Student: The target is small ribosomal subunit protein bS6 from Herpetosiphonaceae: MFHVGENIVRAYEMMTVLRPDLGGEEELNTTIETIQGYIKAQGGEVASTEQGAPWGRRKLAYPIDDYTEGFYFLTHFTLNADRVTEVERHLKLAPQILRYLLIRDETKR
The starting design is a 68-residue minibinder: QEERARAAIFDAPDDDTEVIVDDDSAEGLLADLEPILYEFINSEGGPESPAYRVLVRWAIIIIRYLAQ

In silico complex, binder last:
Amino acid sequence: MFHVGENIVRAYEMMTVLRPDLGGEEELNTTIETIQGYIKAQGGEVASTEQGAPWGRRKLAYPIDDYTEGFYFLTHFTLNADRVTEVERHLKLAPQILRYLLIRDETKR
Amino acid sequence: QEERARAAIFDAPDDDTEVIVDDDSAEGLLADLEPILYEFINSEGGPESPAYRVLVRWAIIIIRYLAQ
């Protein structure tokens, strides 16, 4: 019986906070690309990544692992909802990430 | 017409699209965002800046999540 079920592709936003000591701009970009790779490996598509104001290097409200600052960036992407858990698994294991929060965009699907 | 059916039915903001994946990060992110919000309200750009609108949107989403 079927179960080649219809996958539901949804739009997501993710705010990610990286360690501030990853090196210069080139190393930051490489880290951002790695995180985008977690999404693409699951068949997702990254629509945009925003590093400019208001994001970028910011103070943390409280220290995480003795870091008092972090690098913020925002990613818009689409992904099959069934694959989100696998993306999160990689994010939780990434040593470069201090925090992340994932939300699902409401409008389309 | 069929216009009302689309947006109103689902209360789209709450049911389908602003599901925050459960993580201790929600409280931390809100706390991090508050001084940034204050910065933009009190500096150039103010409420009309795209940056402020994005920050407010995220803050509201997180606040609603934490209030549940």
């Amino acid at each position: 019986m079927f179960h080649v079920g219809e996958n539901i592709v949804r739009a997501y936003e993710m705010m990610t906070v990286l360690r501030p000591d990853l090196g210069g701009e080139e190393e930051l970009n490489t880290t951002i690309e790695t995180i985008q790779g977690y999404i693409k490996a699951q068949g997702g598509e990254v629509a945009s990544t925003e590093q400019g104001a208001p994001w970028g290097r910011r103070k943390l409200a409280y220290p995480i692992d003795d870091y008092t600052e972090g690098f913020y960036f925002l990613t818009h992407f689409t992904l099959n909802a069934d694959r989100v858990t696998e993306v999160e698994r990689h994010l939780k294991l990434a040593p470069q990430i201090l925090r992340y929060l994932l939300i699902r965009d409401e409008t389309k699907r | 017409q069929e216009e009302r059916a689309r947006a109103a039915i689902f209360d789209a903001p709450d049911d389908d699209t602003e599901v925050i994946v459960d993580d201790d990060s929600a409280e931390g992110l809100l706390a991090d965002l508050e001084p940034i919000l204050y910065e933009f309200i009190n500096s150039e750009g103010g409420p009309e800046s795209p940056a402020y609108r994005v920050l407010v949107r995220w803050a509201i989403i997180i606040i609603r999540y934490l209030a549940q």
Where do they meet?

Tutor: On a sheet of the target and its neighbouring loops. The binder's strand pairs with target Arg104, while its two helices cover target Met15, Leu101, Ile103, Pro54 and Trp55. Charged target residues, including Glu13, Arg58, Arg99 and Asp105, border this hydrophobic surface. All structures and binding changes here come from a prediction model, not the lab.

Student: What does G28Y+A31I do to the starting design?

Tutor: The modelled interface improves greatly, and this variant becomes the parent sequence. In the binder's first helix, Gly28 only grazes target Tyr62 and Arg99, and Ala31 hardly reaches target Ala61. Tyr28 now rests against both of its neighbours, and Ile31 against Ala61 and Tyr62. The larger side chains probably fill empty space, though this variant cannot divide the credit. Binder Ile20, Asp22 and Asp23 also gain contacts, while Asp16 loses a backbone hydrogen bond.

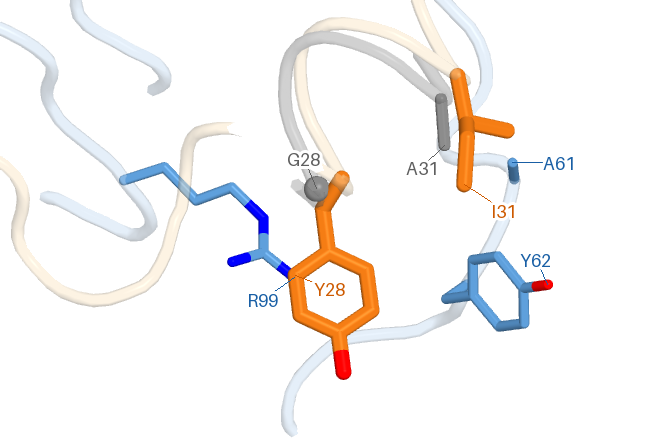
G28Y+A31I beside target Ala61, Tyr62 and Arg99, with old side chains gray, new ones orange and target residues blue. The close-ups each come from a single predicted structure, whose polar contacts are dashed; the text counts only contacts that most of the models share.

Student: What about Y28N+R57Y on that parent?

Tutor: It is far less likely to bind, by the model, which finds no reliable placement for it. In the parent, Tyr28 lies against target Tyr62 and Arg99, and Arg57 in the second helix forms salt bridges with target Glu13 and Asp105. Asparagine lacks the ring and tyrosine lacks the charge, so either loss could matter.

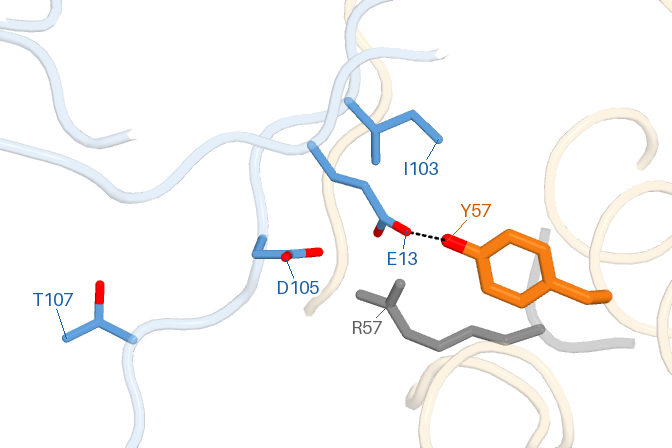
R57Y with target Glu13, Ile103, Asp105 and Thr107.

Student: And I31A alone?

Tutor: That is predicted to weaken binding sharply. Alanine still touches target Tyr62 but gives up Ala61, and binder Ser25, Ala26 and Leu29 lose contacts too. Since Tyr28 remains, isoleucine makes its own contribution, perhaps by seating this helix against the target's loop.

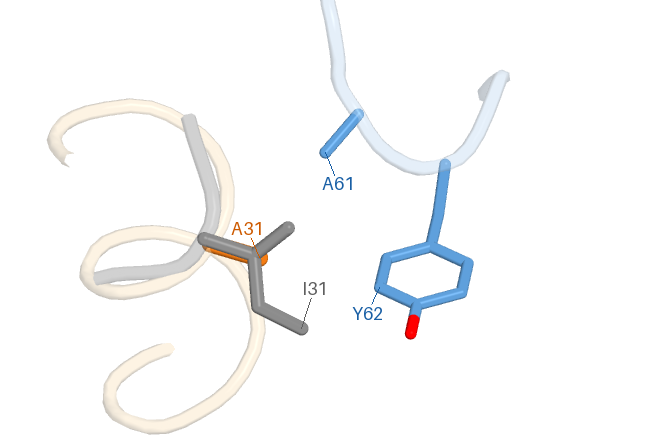
I31A next to target Ala61 and Tyr62.

Student: How does D22N+W58F fare?

Tutor: It is expected to be a much weaker binder, and its position on the target is uncertain. The parent's Asp22, on the strand, touches target Leu101. Its Trp58, in the second helix, spreads over target Glu13, Met14, Met15, Trp55, Leu74, Leu101 and Ile103. Phenylalanine may underfill that hollow, but the accompanying change could also be responsible.

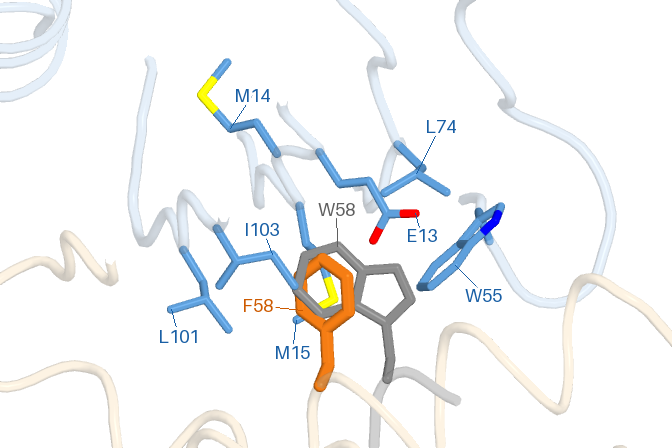
W58F among target Glu13, Met14, Met15, Trp55, Leu74, Leu101 and Ile103.

Student: What happens with P13V+E39L?

Tutor: The modelled interface deteriorates badly. In a binder loop, Val13 just brushes target Glu106, where proline has no lasting contact. In the first helix, Leu39 gives up glutamate's salt bridge to target Arg58 and finds no other partner. Binder Asp32 gains a salt bridge to target Arg99, but Val21 and Asp23 leave target Tyr100. The lost charge pair is a plausible cause, though it isn't isolated.

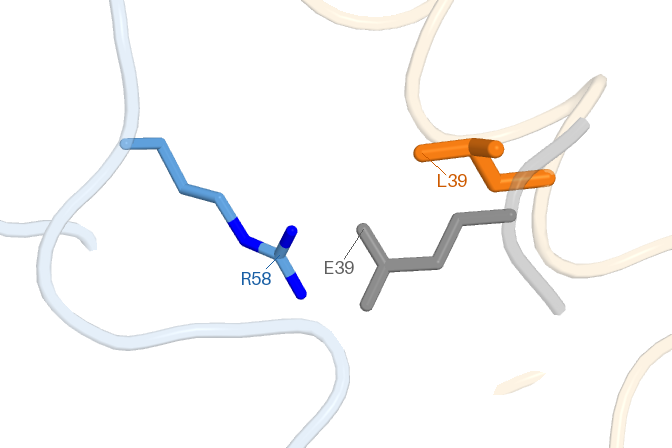
E39L near target Arg58.

Student: What does the model make of I20S?

Tutor: It predicts a large weakening of binding. On the binder's strand, Ile20 nestles among target Tyr12, Val84, Leu102 and Arg104. Serine keeps the backbone pairing with Leu102 and adds a hydrogen bond to target Glu88, but loses the side-chain packing, while binder Val21 loses its own pairing with Leu102. A small polar group seems a poor substitute for branched hydrophobic bulk.

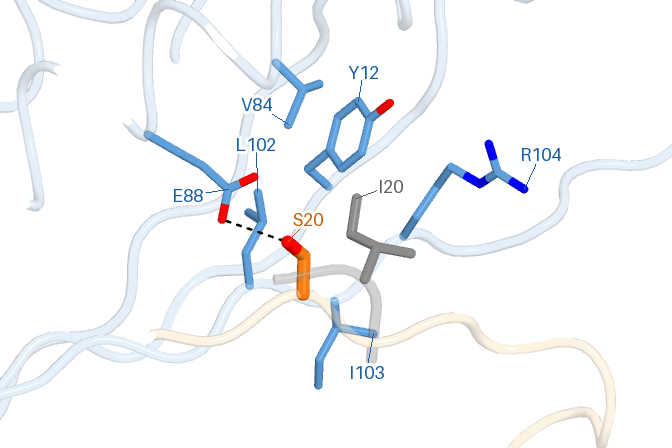
I20S surrounded by target Tyr12, Val84, Glu88, Leu102, Ile103 and Arg104.

Student: And D22N by itself?

Tutor: By the model, it is much less likely to bind. Where aspartate rests on target Leu101, asparagine only skims Leu101 and Tyr100. Binder Glu18 loses its backbone pairing with target Arg104, and Val19 and Ile20 lose contacts. The contacts don't explain why removing this charge costs so much. It also means the earlier double change tells us little about phenylalanine at 58.

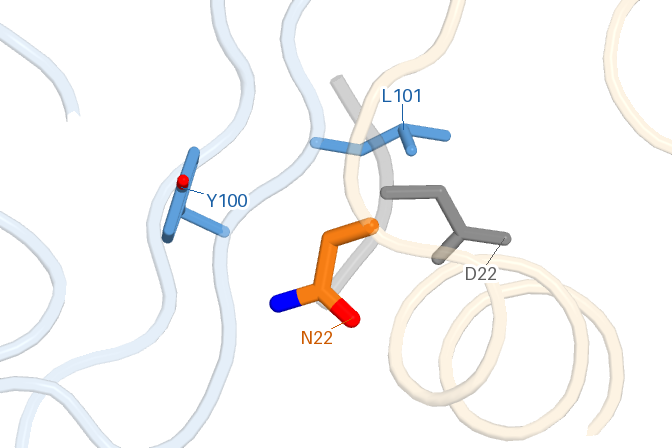
D22N beside target Tyr100 and Leu101.

Student: How about V21Q?

Tutor: Expect a far weaker binder, according to the prediction. The binder's Val21 fits against target Glu88, Tyr100 and Leu102 and pairs with the Leu102 backbone. Glutamine trades all that for contact with target Leu101, and binder Asp22, Asp23 and Ser25 lose interactions. Valine's branching favors a strand conformation, which may help keep this stretch aligned.

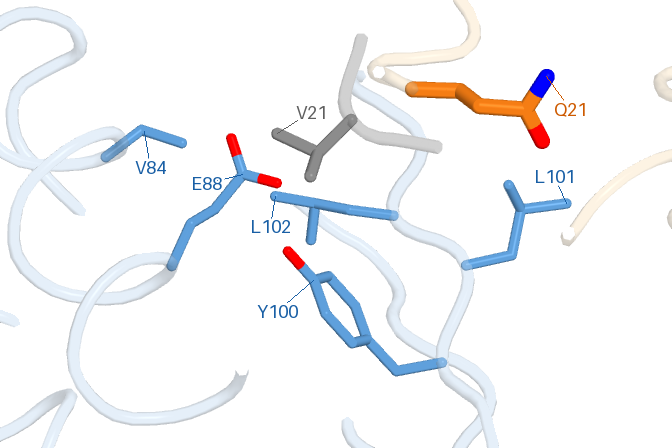
V21Q with target Val84, Glu88, Tyr100, Leu101 and Leu102.

Student: What comes of I20K+F40I?

Tutor: Binding is predicted to weaken greatly. Lys20 keeps target Val84 and Leu102 and reaches Glu88, but leaves Tyr12 and Arg104. As with serine, binder Val21 loses its backbone pairing, suggesting that isoleucine helps position the strand. In the first helix, Phe40 covers target Ala53 and Pro54, whereas Ile40 reaches only Pro54. Both changes could contribute.

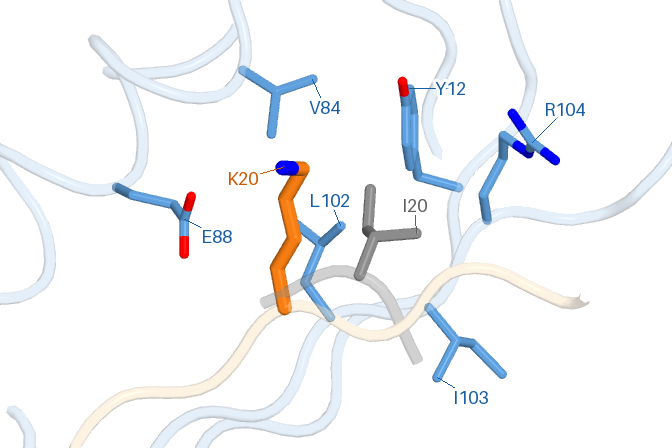
I20K amid target Tyr12, Val84, Glu88, Leu102, Ile103 and Arg104.

Student: What is the outcome for P35E?

Tutor: The modelled interface deteriorates severely. Neither residue at this first-helix position has a lasting contact with the target, so direct contacts offer no explanation. Farther away, binder Ile20 loses target Tyr12, and Val21 shifts from target Glu88 and Tyr100 to Leu101. Proline might shape the helix in a way the rest of the binder relies on.

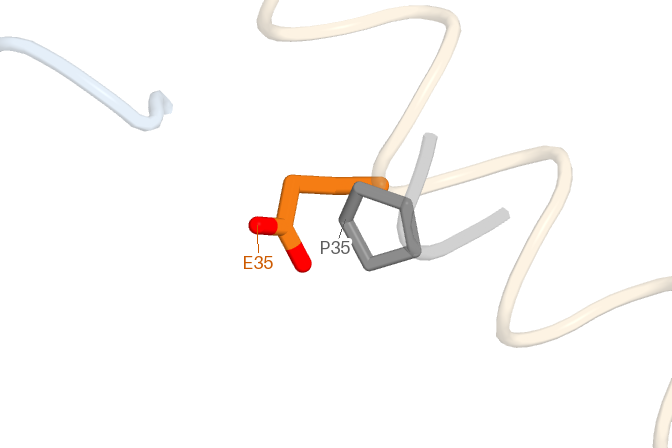
P35E, with no target residue close enough to be drawn.

Student: And D15Y+I36V?

Tutor: That is expected to be a weaker binder, though the drop is less severe. The binder's loop residue Asp15 grazes target Glu106, and tyrosine makes no stable contact. In the first helix, Val36 still touches target Arg58, as isoleucine does. Binder Ser25 loses its hydrogen bond to target Arg99, and Leu33 leaves target Met15. Shortening residue 36 may loosen the helix, but the two changes can't be separated.

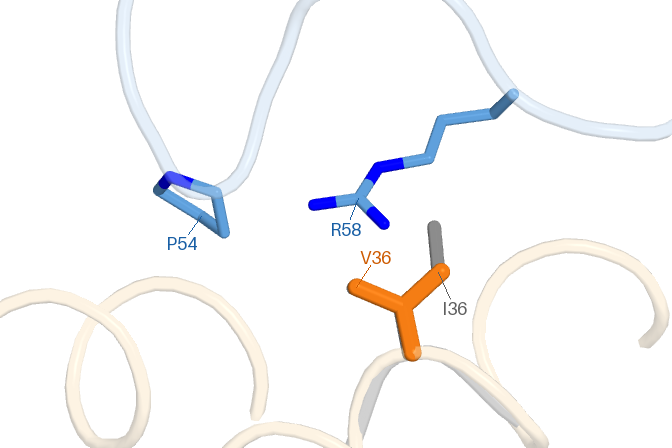
I36V near target Pro54 and Arg58.

Student: Where does T17V+L29S come out?

Tutor: It is far less likely to bind, and the model gives no trustworthy arrangement of the pair. The parent's Thr17, in a loop, only brushes the target from Ile103 to Glu106. Its Leu29, in the first helix, sits among target Met15, Tyr72, Arg99 and Leu101. Serine would probably leave a cavity there, making it the likelier cause, though that is an inference.

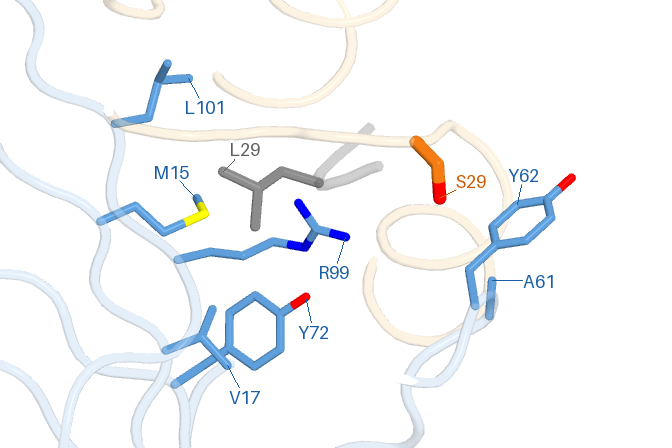
L29S laid onto the earlier design's pose, with target Met15, Val17, Ala61, Tyr62, Tyr72, Arg99 and Leu101.

Student: What about D22H+F40P?

Tutor: The modelled interface deteriorates by a wide margin. His22 meets target Lys92 and Tyr100 in place of Leu101, and binder Ile20 and Val21 lose contacts. Pro40 loses phenylalanine's hold on target Ala53 and Pro54, and proline can also distort a helix. Either change could be costly.

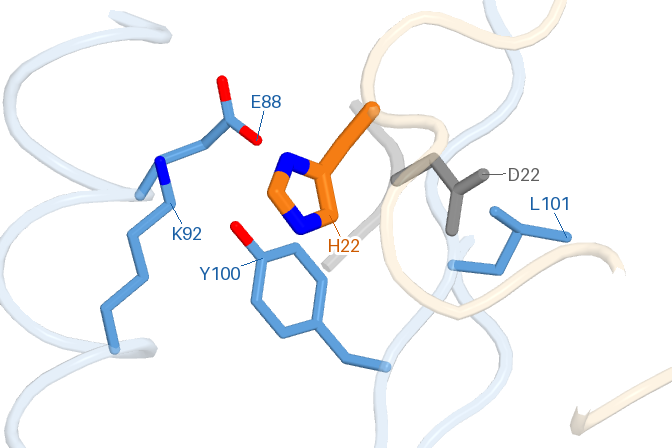
D22H with target Glu88, Lys92, Tyr100 and Leu101.

Student: How does D16G+F40S compare with the parent?

Tutor: It is predicted to weaken binding markedly. The binder's loop residue 16 touches the target only lightly, as aspartate or glycine. Ser40 has no lasting contact where phenylalanine covers target Ala53 and Pro54, and binder Arg57 loses its salt bridge to target Asp105. Every replacement of Phe40 reduces its packing, which suggests the ring is useful, but each comes with another change.

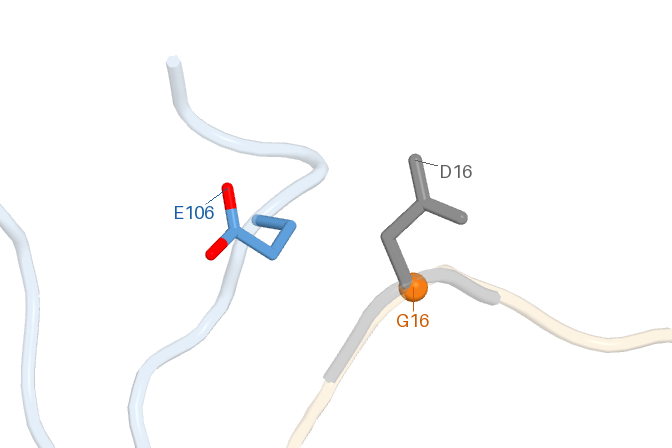
D16G near target Glu106.

Student: What does Y28I do?

Tutor: It is less likely to bind, by the model, with a clear but more moderate drop. Isoleucine loses target Tyr62 and scarcely reaches Arg99. Binder Ser25 also loses its hydrogen bond to Arg99, and Trp58 its contact with target Trp55. Hydrophobicity alone seems insufficient: a long, flat ring can lie against both an aromatic and an arginine.

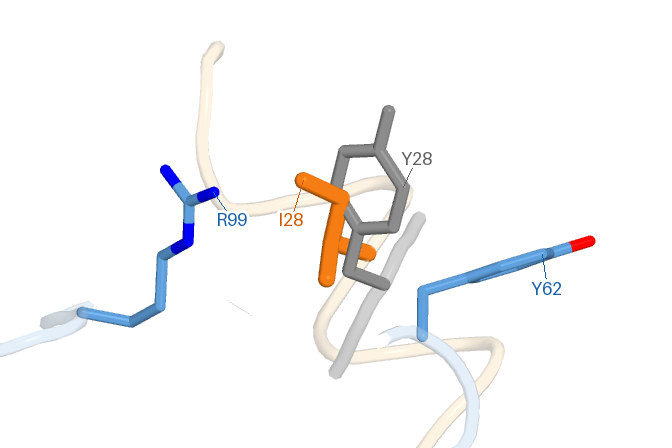
Y28I beside target Tyr62 and Arg99.

Student: And D15N+Y28E?

Tutor: The variant is expected to be a much weaker binder. Asn15 loses aspartate's faint contact with target Glu106. Glu28 touches target Arg99 without forming a salt bridge and abandons Tyr62, while binder Ile20, Val21 and Asp22 lose contacts. That fits a preference for the ring at 28, although the loop change may share the blame.

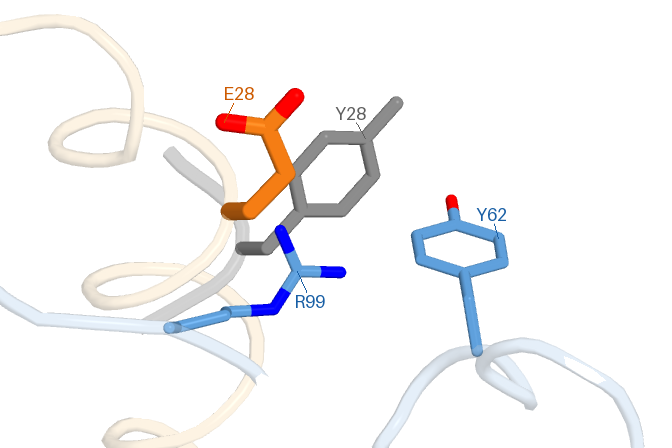
Y28E next to target Tyr62 and Arg99.

Student: What happens with I36M?

Tutor: It is predicted to strengthen binding, and it becomes the parent sequence. Methionine keeps isoleucine's contact with target Arg58 and also reaches target Tyr72, although binder Leu33 leaves target Met15. The longer, flexible side chain probably spans a gap that isoleucine and valine cannot.

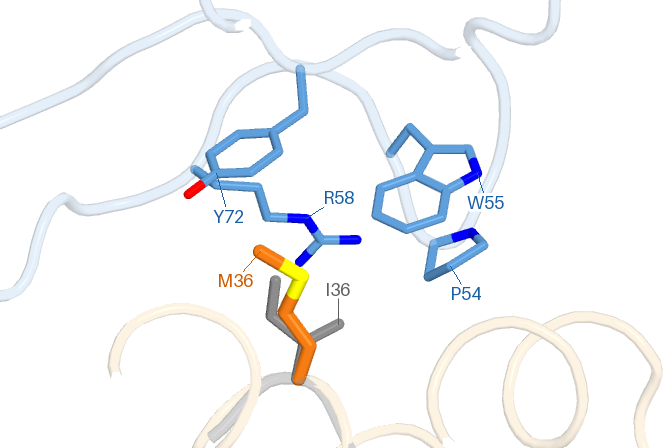
I36M among target Pro54, Trp55, Arg58 and Tyr72.

Student: Which design is best overall?

Tutor: The one carrying G28Y+A31I+I36M, which has a confidently modelled interface and is expected to be a much stronger binder than the start: QEERARAAIFDAPDDDTEVIVDDDSAEYLLIDLEPMLYEFINSEGGPESPAYRVLVRWAIIIIRYLAQ

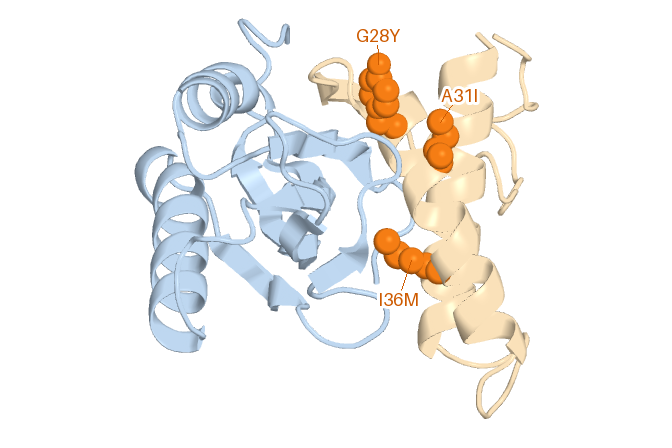
The whole final complex, with the target pale blue, the binder pale orange and side chains that differ from the start as orange spheres.

Student: So what does this target want from a binder?

Tutor: The predictions favor a strand paired with target Leu102 and Arg104, carrying branched hydrophobic residues at binder positions 20 and 21 and aspartate at 22. On the first helix, they favor tyrosine at 28 against target Tyr62 and Arg99, isoleucine at 31 against target Ala61 and Tyr62, and methionine at 36 reaching target Arg58 and Tyr72.

Other features are supported by modelled contacts and paired changes only. Binder Leu29 and Trp58 fill the hydrophobic surface around target Met15, and Phe40 covers target Pro54. At the edges, binder Glu39 pairs with target Arg58, and binder Arg57 with target Glu13 and Asp105.

The predictions argue against shrinking the packed side chains, making positions 20 and 21 polar, or removing the charge at 22. They also favor keeping binder Pro35, even though it has no lasting contact with the target.